Side-chain changes in a minibinder against a SIMPL domain-containing protein

The target was a SIMPL domain-containing protein from Bacillaceae.

Target sequence: MQHSYFPYEPTQQLRVDTQNREIKVIGEGSVSAVPNEISMTIGTRTENRDVQEALKENSAVSNTLLQEIKNLGINDQQIETASFTINPKYDYSDGKSTLTGYEVQHLFRVRVQDVKQAGDVYNATFSSGANVAQDLQFHVTNDDKYEQEAISKALLNAKEKAFTIANTLQLPINQIPILIEEGSVYQSSGSSPKLLAASPPIQAQSLTVSASVKVTYTY

Starting binder sequence: SNRNRVTVAAFDAMETALIETLATGGDYDALLERFKGSSPKNVRALRNAVVVTRERSRRQAARAQ

Here is the predicted structure of the unmutated complex.
């Protein structure tokens, strides 16, 4: 009788509405991977007071570099444009900025089979007007199994964190999470050898496939 | 990402059009419209180039006044 005219404790409906009782964690996992692809970034930077002349010179050198890369037997599918930029150049003196010219930079990304081929590309292009090179980048292609293992480790890490929190606070955590959100999946290298200055074996590269997940448990 | 790959052939067409636009006095809006469906990297590169080259054209026109 008592509950028939009291709105049934609005607090019971408010507790269902207002209490989440959630443990949210970010799990992280990583796997060592053996690199199977190398890419290099190389190109030319030209400068002129006239932007049209800077661009024309850049285009001519870039076409020569492309021809040299192809002459080494590198296919079009292995070559892409990495970046192209035009920047005004200023001299700053007496509290004034004065336009002095324009810089054009055109970089190619070239996929190569090994460090020797990277060296051949470097030598041919720098002999032909290249003046920009970036460090080699090592990758693993076809990386589904590495990604799957990294995600699995991330999920186990998230579970470990959530259960540690629950046990420390004496919360009755539910074993099945209510939400799983995939975060980032990425490859990272601990170091990159410099072209022609150091050529360590590809197996010496620290290549890691990493994943993160956000997991929500209830208690 | 495949969305960020730019073939050499696709870039060459855009660069040629930029050079021609500069040489003919700069219908930069037509240039941007022509390549709006290109890769994100091409569109970004072209917008950068247009900003710089259009500002040069405005400075030249202002000095002629």
């Amino acid at each position: 009788m008592q509950h028939s005219y009291f709105p049934y404790e609005p607090t019971q409906q408010l507790r269902v509405d207002t209490q989440n009782r959630e443990i949210k964690v970010i799990g992280e996992g990583s796997v060592s991977a053996v690199p199977n692809e190398i890419s290099m970034t190389i190109g030319t930077r030209t400068e002129n007071r006239d932007v049209q002349e800077a661009l024309k010179e850049n285009s001519a050198v870039s076409n020569t570099l492309l021809q040299e890369i192809k002459n080494l037997g590198i296919n079009d599918q292995q070559i892409e444009t990495a970046s192209f930029t035009i920047n005004p150049k200023y001299d700053y003196s007496d509290g004034k900025s004065t336009l002095t010219g324009y810089e054009v930079q055109h970089l190619f990304r070239v996929r190569v089979q090994d460090v020797k081929q990277a060296g051949d590309v470097y030598n041919a292009t720098f002999s032909s007007g290249a003046n920009v090179a970036q460090d080699l980048q090592f990758h693993v292609t076809n990386d589904d199994k590495y990604e799957q293992e990294a995600i699995s480790k991330a999920l186990l890490n998230a579970k470990e964190k959530a259960f540690t929190i629950a046990n420390t606070l004496q919360l009755p955590i539910n074993q099945i999470p209510i939400l799983i959100e995939e975060g980032s999946v990425y490859q990272s290298s601990g170091s990159s050898p410099k072209l022609l200055a150091a050529s360590p074996p590809i197996q010496a590269q620290s290549l890691t496939v990493s994943a993160s997940v956000k997991v929500t448990y209830t208690y | 990402s495949n969305r960020n790959r730019v073939t050499v052939a696709a870039f060459d067409a855009m660069e040629t059009a930029l050079i021609e636009t500069l040489a003919t006095g700069g219908d930069y809006d037509a240039l941007l419209e022509r390549f709006k469906g290109s890769s994100p990297k091409n569109v970004r590169a072209l917008r950068n180039a247009v900003v710089v080259t259009r500002e040069r054209s405005r400075r030249q026109a202002a000095r002629a006044q």

All structures and effects described here were predicted rather than measured, and real binding may differ.

The first design, combining V6N and D12A, was predicted to gain affinity over the starting binder. In the binder's opening loop, V6 had rested against target T81 and shared a backbone hydrogen bond with it, whereas N6 only grazed target E80 and T81. In helix 1, A12 gave up the faint contact that D12 had made with target N63. These contacts did not explain the gain. Both changes were carried into the parent sequence, the best design so far and the basis of each comparison.

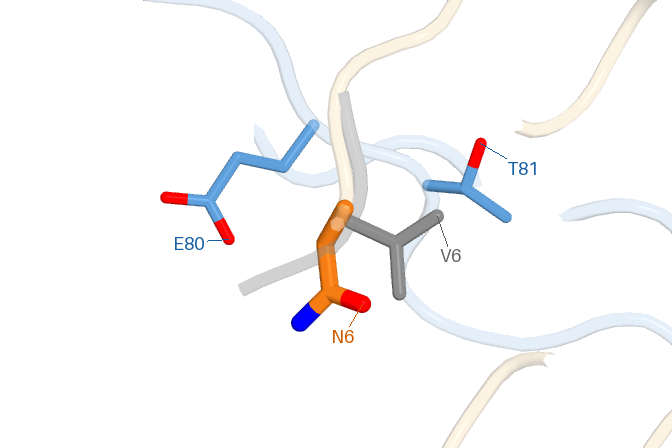
V6N beside target E80 and T81, with the old side chain gray, the new one orange and target residues blue. These views use one predicted model apiece and draw its polar contacts as dashes; the text goes by what most predictions agree on, which may be fewer bonds.

The R56Y variant gained a great deal of predicted affinity. In binder helix 3, R56 had formed a salt bridge with target D50 and lain against target V51 and Y102. Tyrosine kept the latter contacts and both hydrogen-bonded to D50 and packed against it, although binder T53 drew away from target V51. A rigid ring probably suited this partly nonpolar patch better than a flexible, charged chain. Y56 joined the parent sequence.

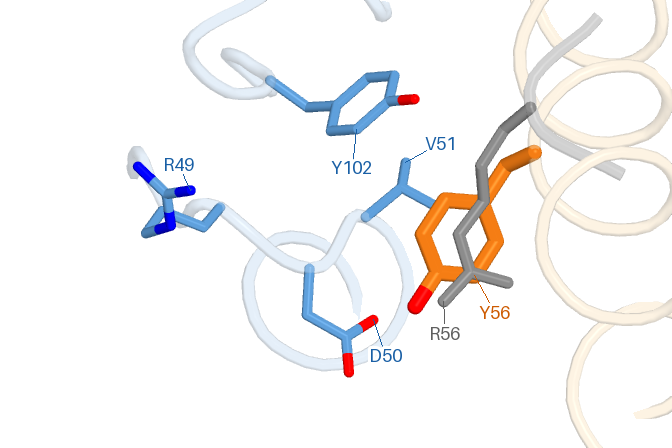
R56Y with target R49, D50, V51 and Y102.

For K41E with R59E, both in helix 3, the predicted affinity was essentially unaltered. Binder K41 had touched target A82 and hydrogen-bonded to its backbone, while E41 found no lasting partner. Binder position 59 traded a marginal contact with target L99 for one with Y102. Neither positive charge seemed essential, and the parent sequence stood.

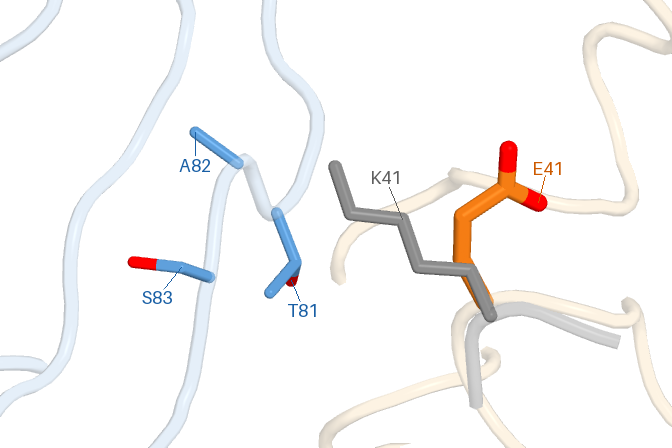
K41E with target T81, A82 and S83.

Once A12D was introduced, the binder was expected to be neither tighter nor weaker. The restored aspartate brushed target N63, where alanine had made no steady contact. This suggested that position 12 mattered little, at least in this background, and A12 stayed.

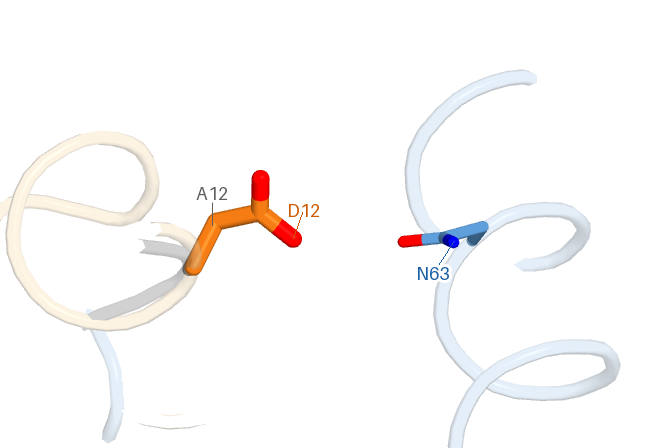
A12D with target N63.

The V8I design was predicted to keep the affinity of the parent sequence. In helix 1, either side chain lay against target L66, I79, E80 and F108, so this largely hydrophobic patch apparently accepted an extra carbon without rewarding it. Hydrogen bonds from binder N6 and K41 to the target backbone at T81 and A82 disappeared. The change was not retained.

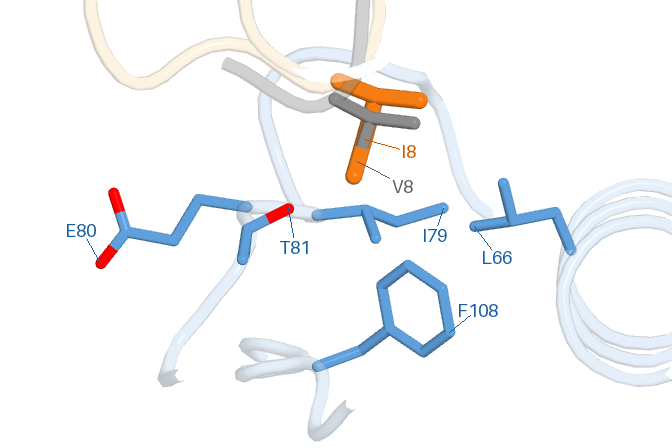
V8I with target L66, I79, E80, T81 and F108.

The variant carrying L22D and R59L suffered a large loss of predicted affinity. Binder L22, in helix 1, had covered target V51 and Q52, but aspartate reached only Q52. Binder position 59 remained peripheral, and new packing by binder E15, L18 and I19 on the target helix did not compensate. Placing a charge beside nonpolar V51 was the likelier cause, though neither change was tested alone. Both were dropped.

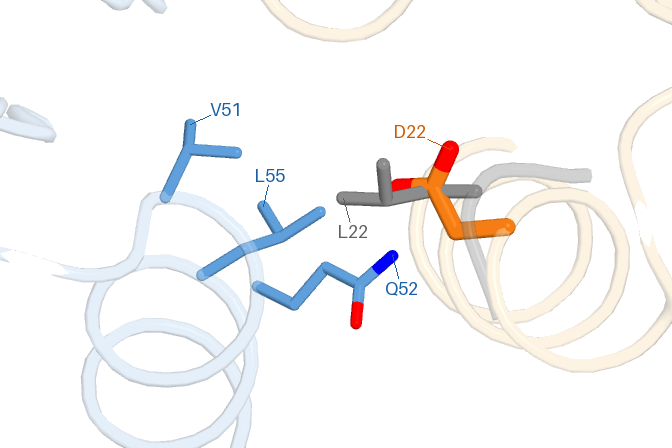
L22D with target V51, Q52 and L55.

For L22T with A23Y, the computed affinity was about the same. Binder T22 lost target V51 but made a backbone hydrogen bond with target Q52. Next to it, Y23 leaned on Q52, which alanine had scarcely reached, and hydrogen-bonded to target E53. Binder I19, T53 and Y56 also added contacts. These gains may have offset the missing leucine, or neutral threonine may simply have been easier to accommodate than aspartate. The parent sequence was kept.

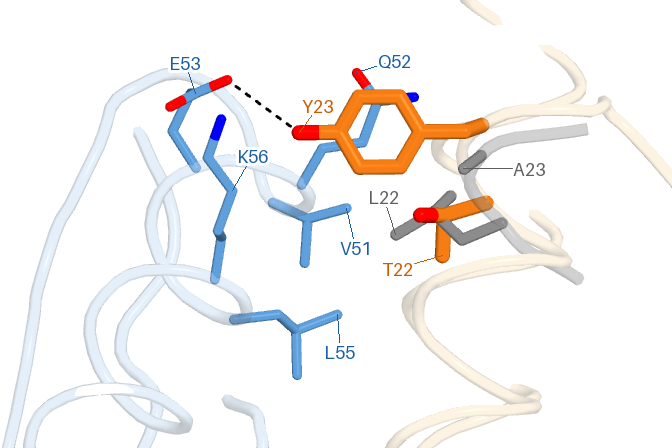
L22T and A23Y with target V51, Q52, E53, L55 and K56.

Once V8M and E15H were introduced into helix 1, the binder was predicted to become far weaker. M8 met the same target residues as valine, and H15 settled against target S59 and F84, which glutamate had only skimmed. Binder L18 and I19 also gained contact with target L55. The contacts therefore offered no clear explanation, and the loss could not be assigned to either change. Neither was kept.

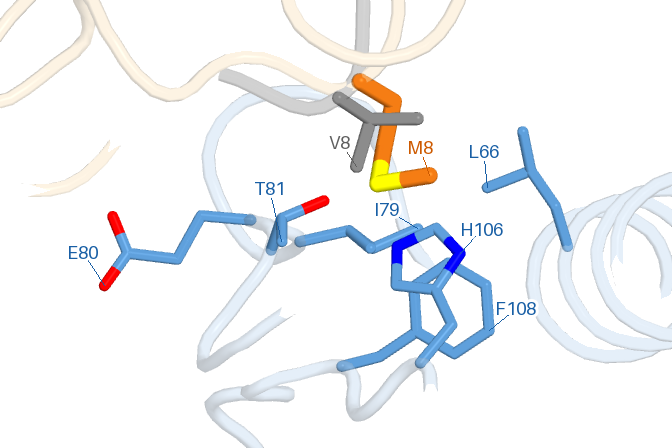
V8M with target L66, I79, E80, T81, H106 and F108.

The F11Y design was expected to lose affinity for the target. Binder F11, in helix 1, had nestled against T81, F84 and H106 on the target's strands. Tyrosine kept T81 and F84 but lost H106, and extra packing by binder L18, I19 and T53 did not make up the difference. The added hydroxyl probably crowded the site or was costly to bury, and F11 remained.

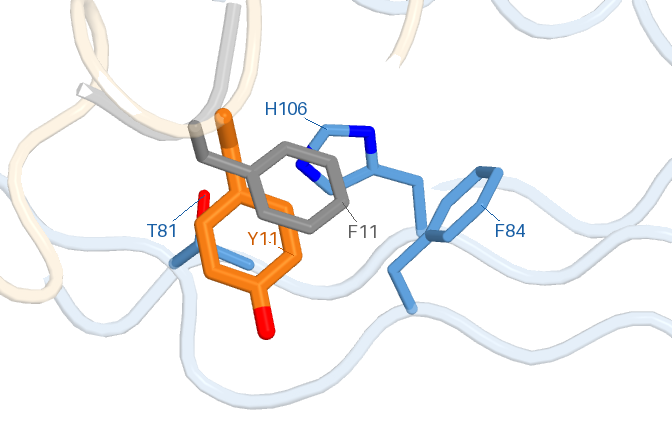
F11Y with target T81, F84 and H106.

The variant with F11K and R59S lost much of its predicted affinity. It could not be placed reliably on the target, so its new contacts were unknown. Binder R59 had only grazed target L99 and had been replaced before without evident harm, which pointed to the exchange of the F11 ring for a charged chain as the probable cause. The design was set aside.

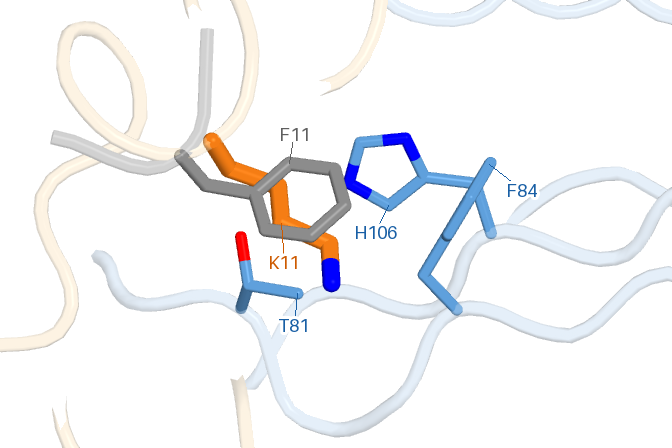
F11K with target T81, F84 and H106.

For N6V with A45M, the predicted affinity was improved. In helix 3, binder A45 had hardly reached target F84, whereas methionine stretched across target T81, S83 and F84. V6 kept the backbone hydrogen bond to T81 that N6 made in the parent sequence and added packing there. Binder R5 gained contact with target E80 and the backbone of Q77, while approaching the like-charged target R111. Methionine plausibly filled a gap over the target strand, but its share of the gain was not isolated. Both changes entered the parent sequence.

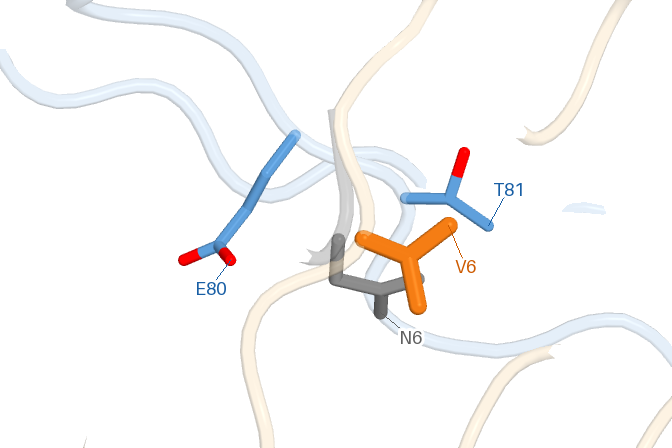
N6V with target E80 and T81.

With F11D and T53N introduced, the binder was modelled as far weaker. No dependable bound arrangement emerged. Binder T53, in helix 3, had made only glancing contact with target V51 and I86, so the likelier cause was again a charge in place of the ring that had met target T81, F84 and H106. Both changes were discarded.

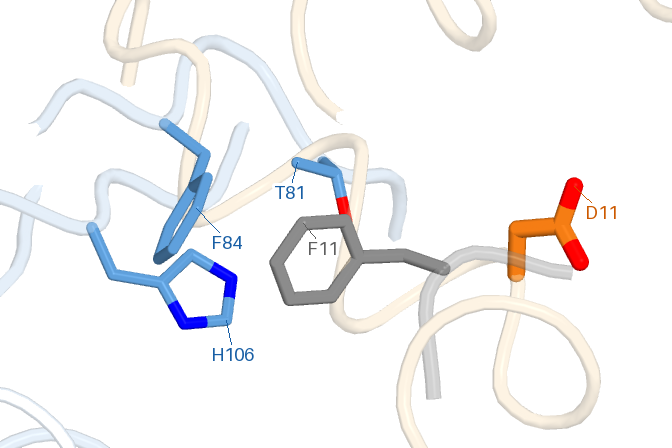
F11D, laid onto the pose of the parent sequence, with target T81, F84 and H106.

The design combining E15Q and M45H was predicted to lose a great deal of affinity. Binder Q15 packed against target S59 and F84 but lacked the hydrogen bond that E15 now made to S59. Binder H45 kept target S83 and F84 but lost T81, and binder R5 and V6 lost their hydrogen bonds to the target backbone. A polar ring may have followed the strand less well than pliable methionine, although the change at position 15 could equally have been responsible. The parent sequence stood.

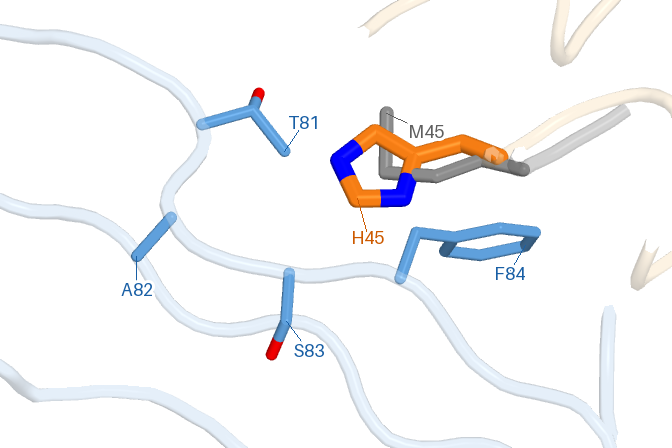
M45H with target T81, A82, S83 and F84.

The Y56W variant kept its predicted affinity. Tryptophan lay against target D50, V51 and Y102 as tyrosine had, but without the hydrogen bond to D50. This suggested that aromatic packing mattered more here than that bond. Y56 was retained.

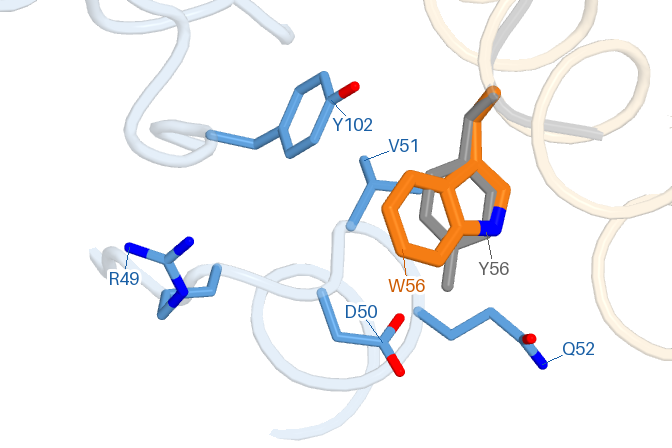
Y56W with target R49, D50, V51, Q52 and Y102.

Once V8I and M45L were introduced, the binder was predicted to be neither tighter nor weaker. Binder I8 added target D76 and F108 to the contacts with L66 and I79, while L45 held only target F84, and binder K41 lost a hydrogen bond to the target backbone at T81. Either leucine was an adequate hydrophobic substitute or gains and losses cancelled. Neither change was adopted.

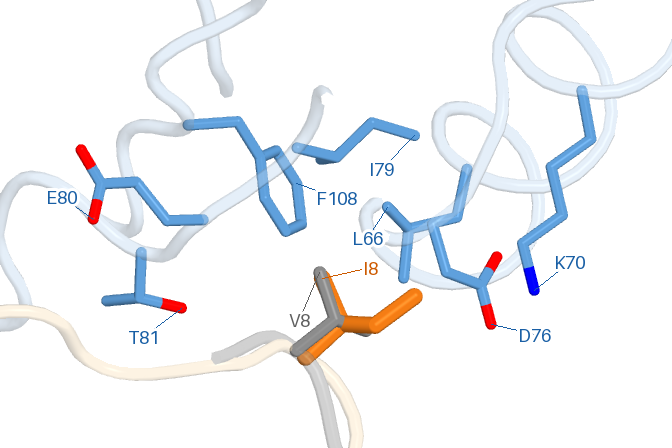
V8I with target L66, K70, D76, I79, E80, T81 and F108.

The best design overall differed from the start by D12A, A45M and R56Y, with position 6 back at valine. It was predicted to bind far better than the starting binder, through a confidently modelled interface.

Final binder sequence: SNRNRVTVAAFAAMETALIETLATGGDYDALLERFKGSSPKNVRMLRNAVVVTREYSRRQAARAQ

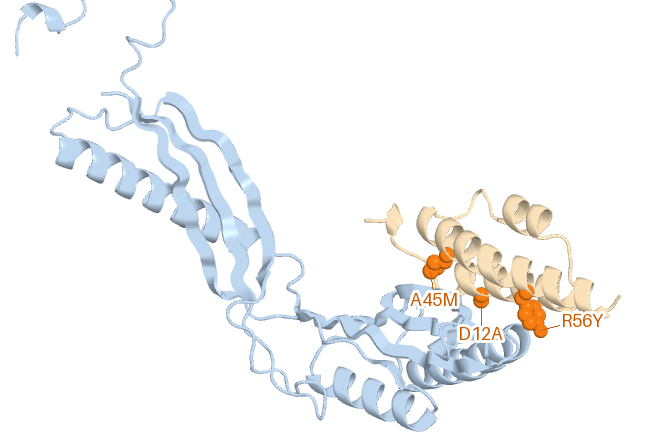
The whole final complex, with the target pale blue, the binder pale orange and the side chains that differ from the start as orange spheres.

Against this target, the predictions favored a largely hydrophobic binder face with two aromatic anchors: phenylalanine at position 11, against target T81, F84 and H106, and tyrosine or tryptophan at 56, against target D50, V51 and Y102. Valine or isoleucine at binder position 8 suited target L66 and I79. On the less certain evidence of paired changes, the predictions also favored methionine or leucine at 45 over target F84, leucine at 22 beside target V51 (or threonine together with Y23), and glutamate at 15 near target S59. Binder positions 12, 41 and 59 appeared tolerant. The predictions argued against a hydroxyl at position 11 and, with the same caution about pairs, against a charge there, aspartate at 22, and the combinations of V8M with E15H and E15Q with M45H.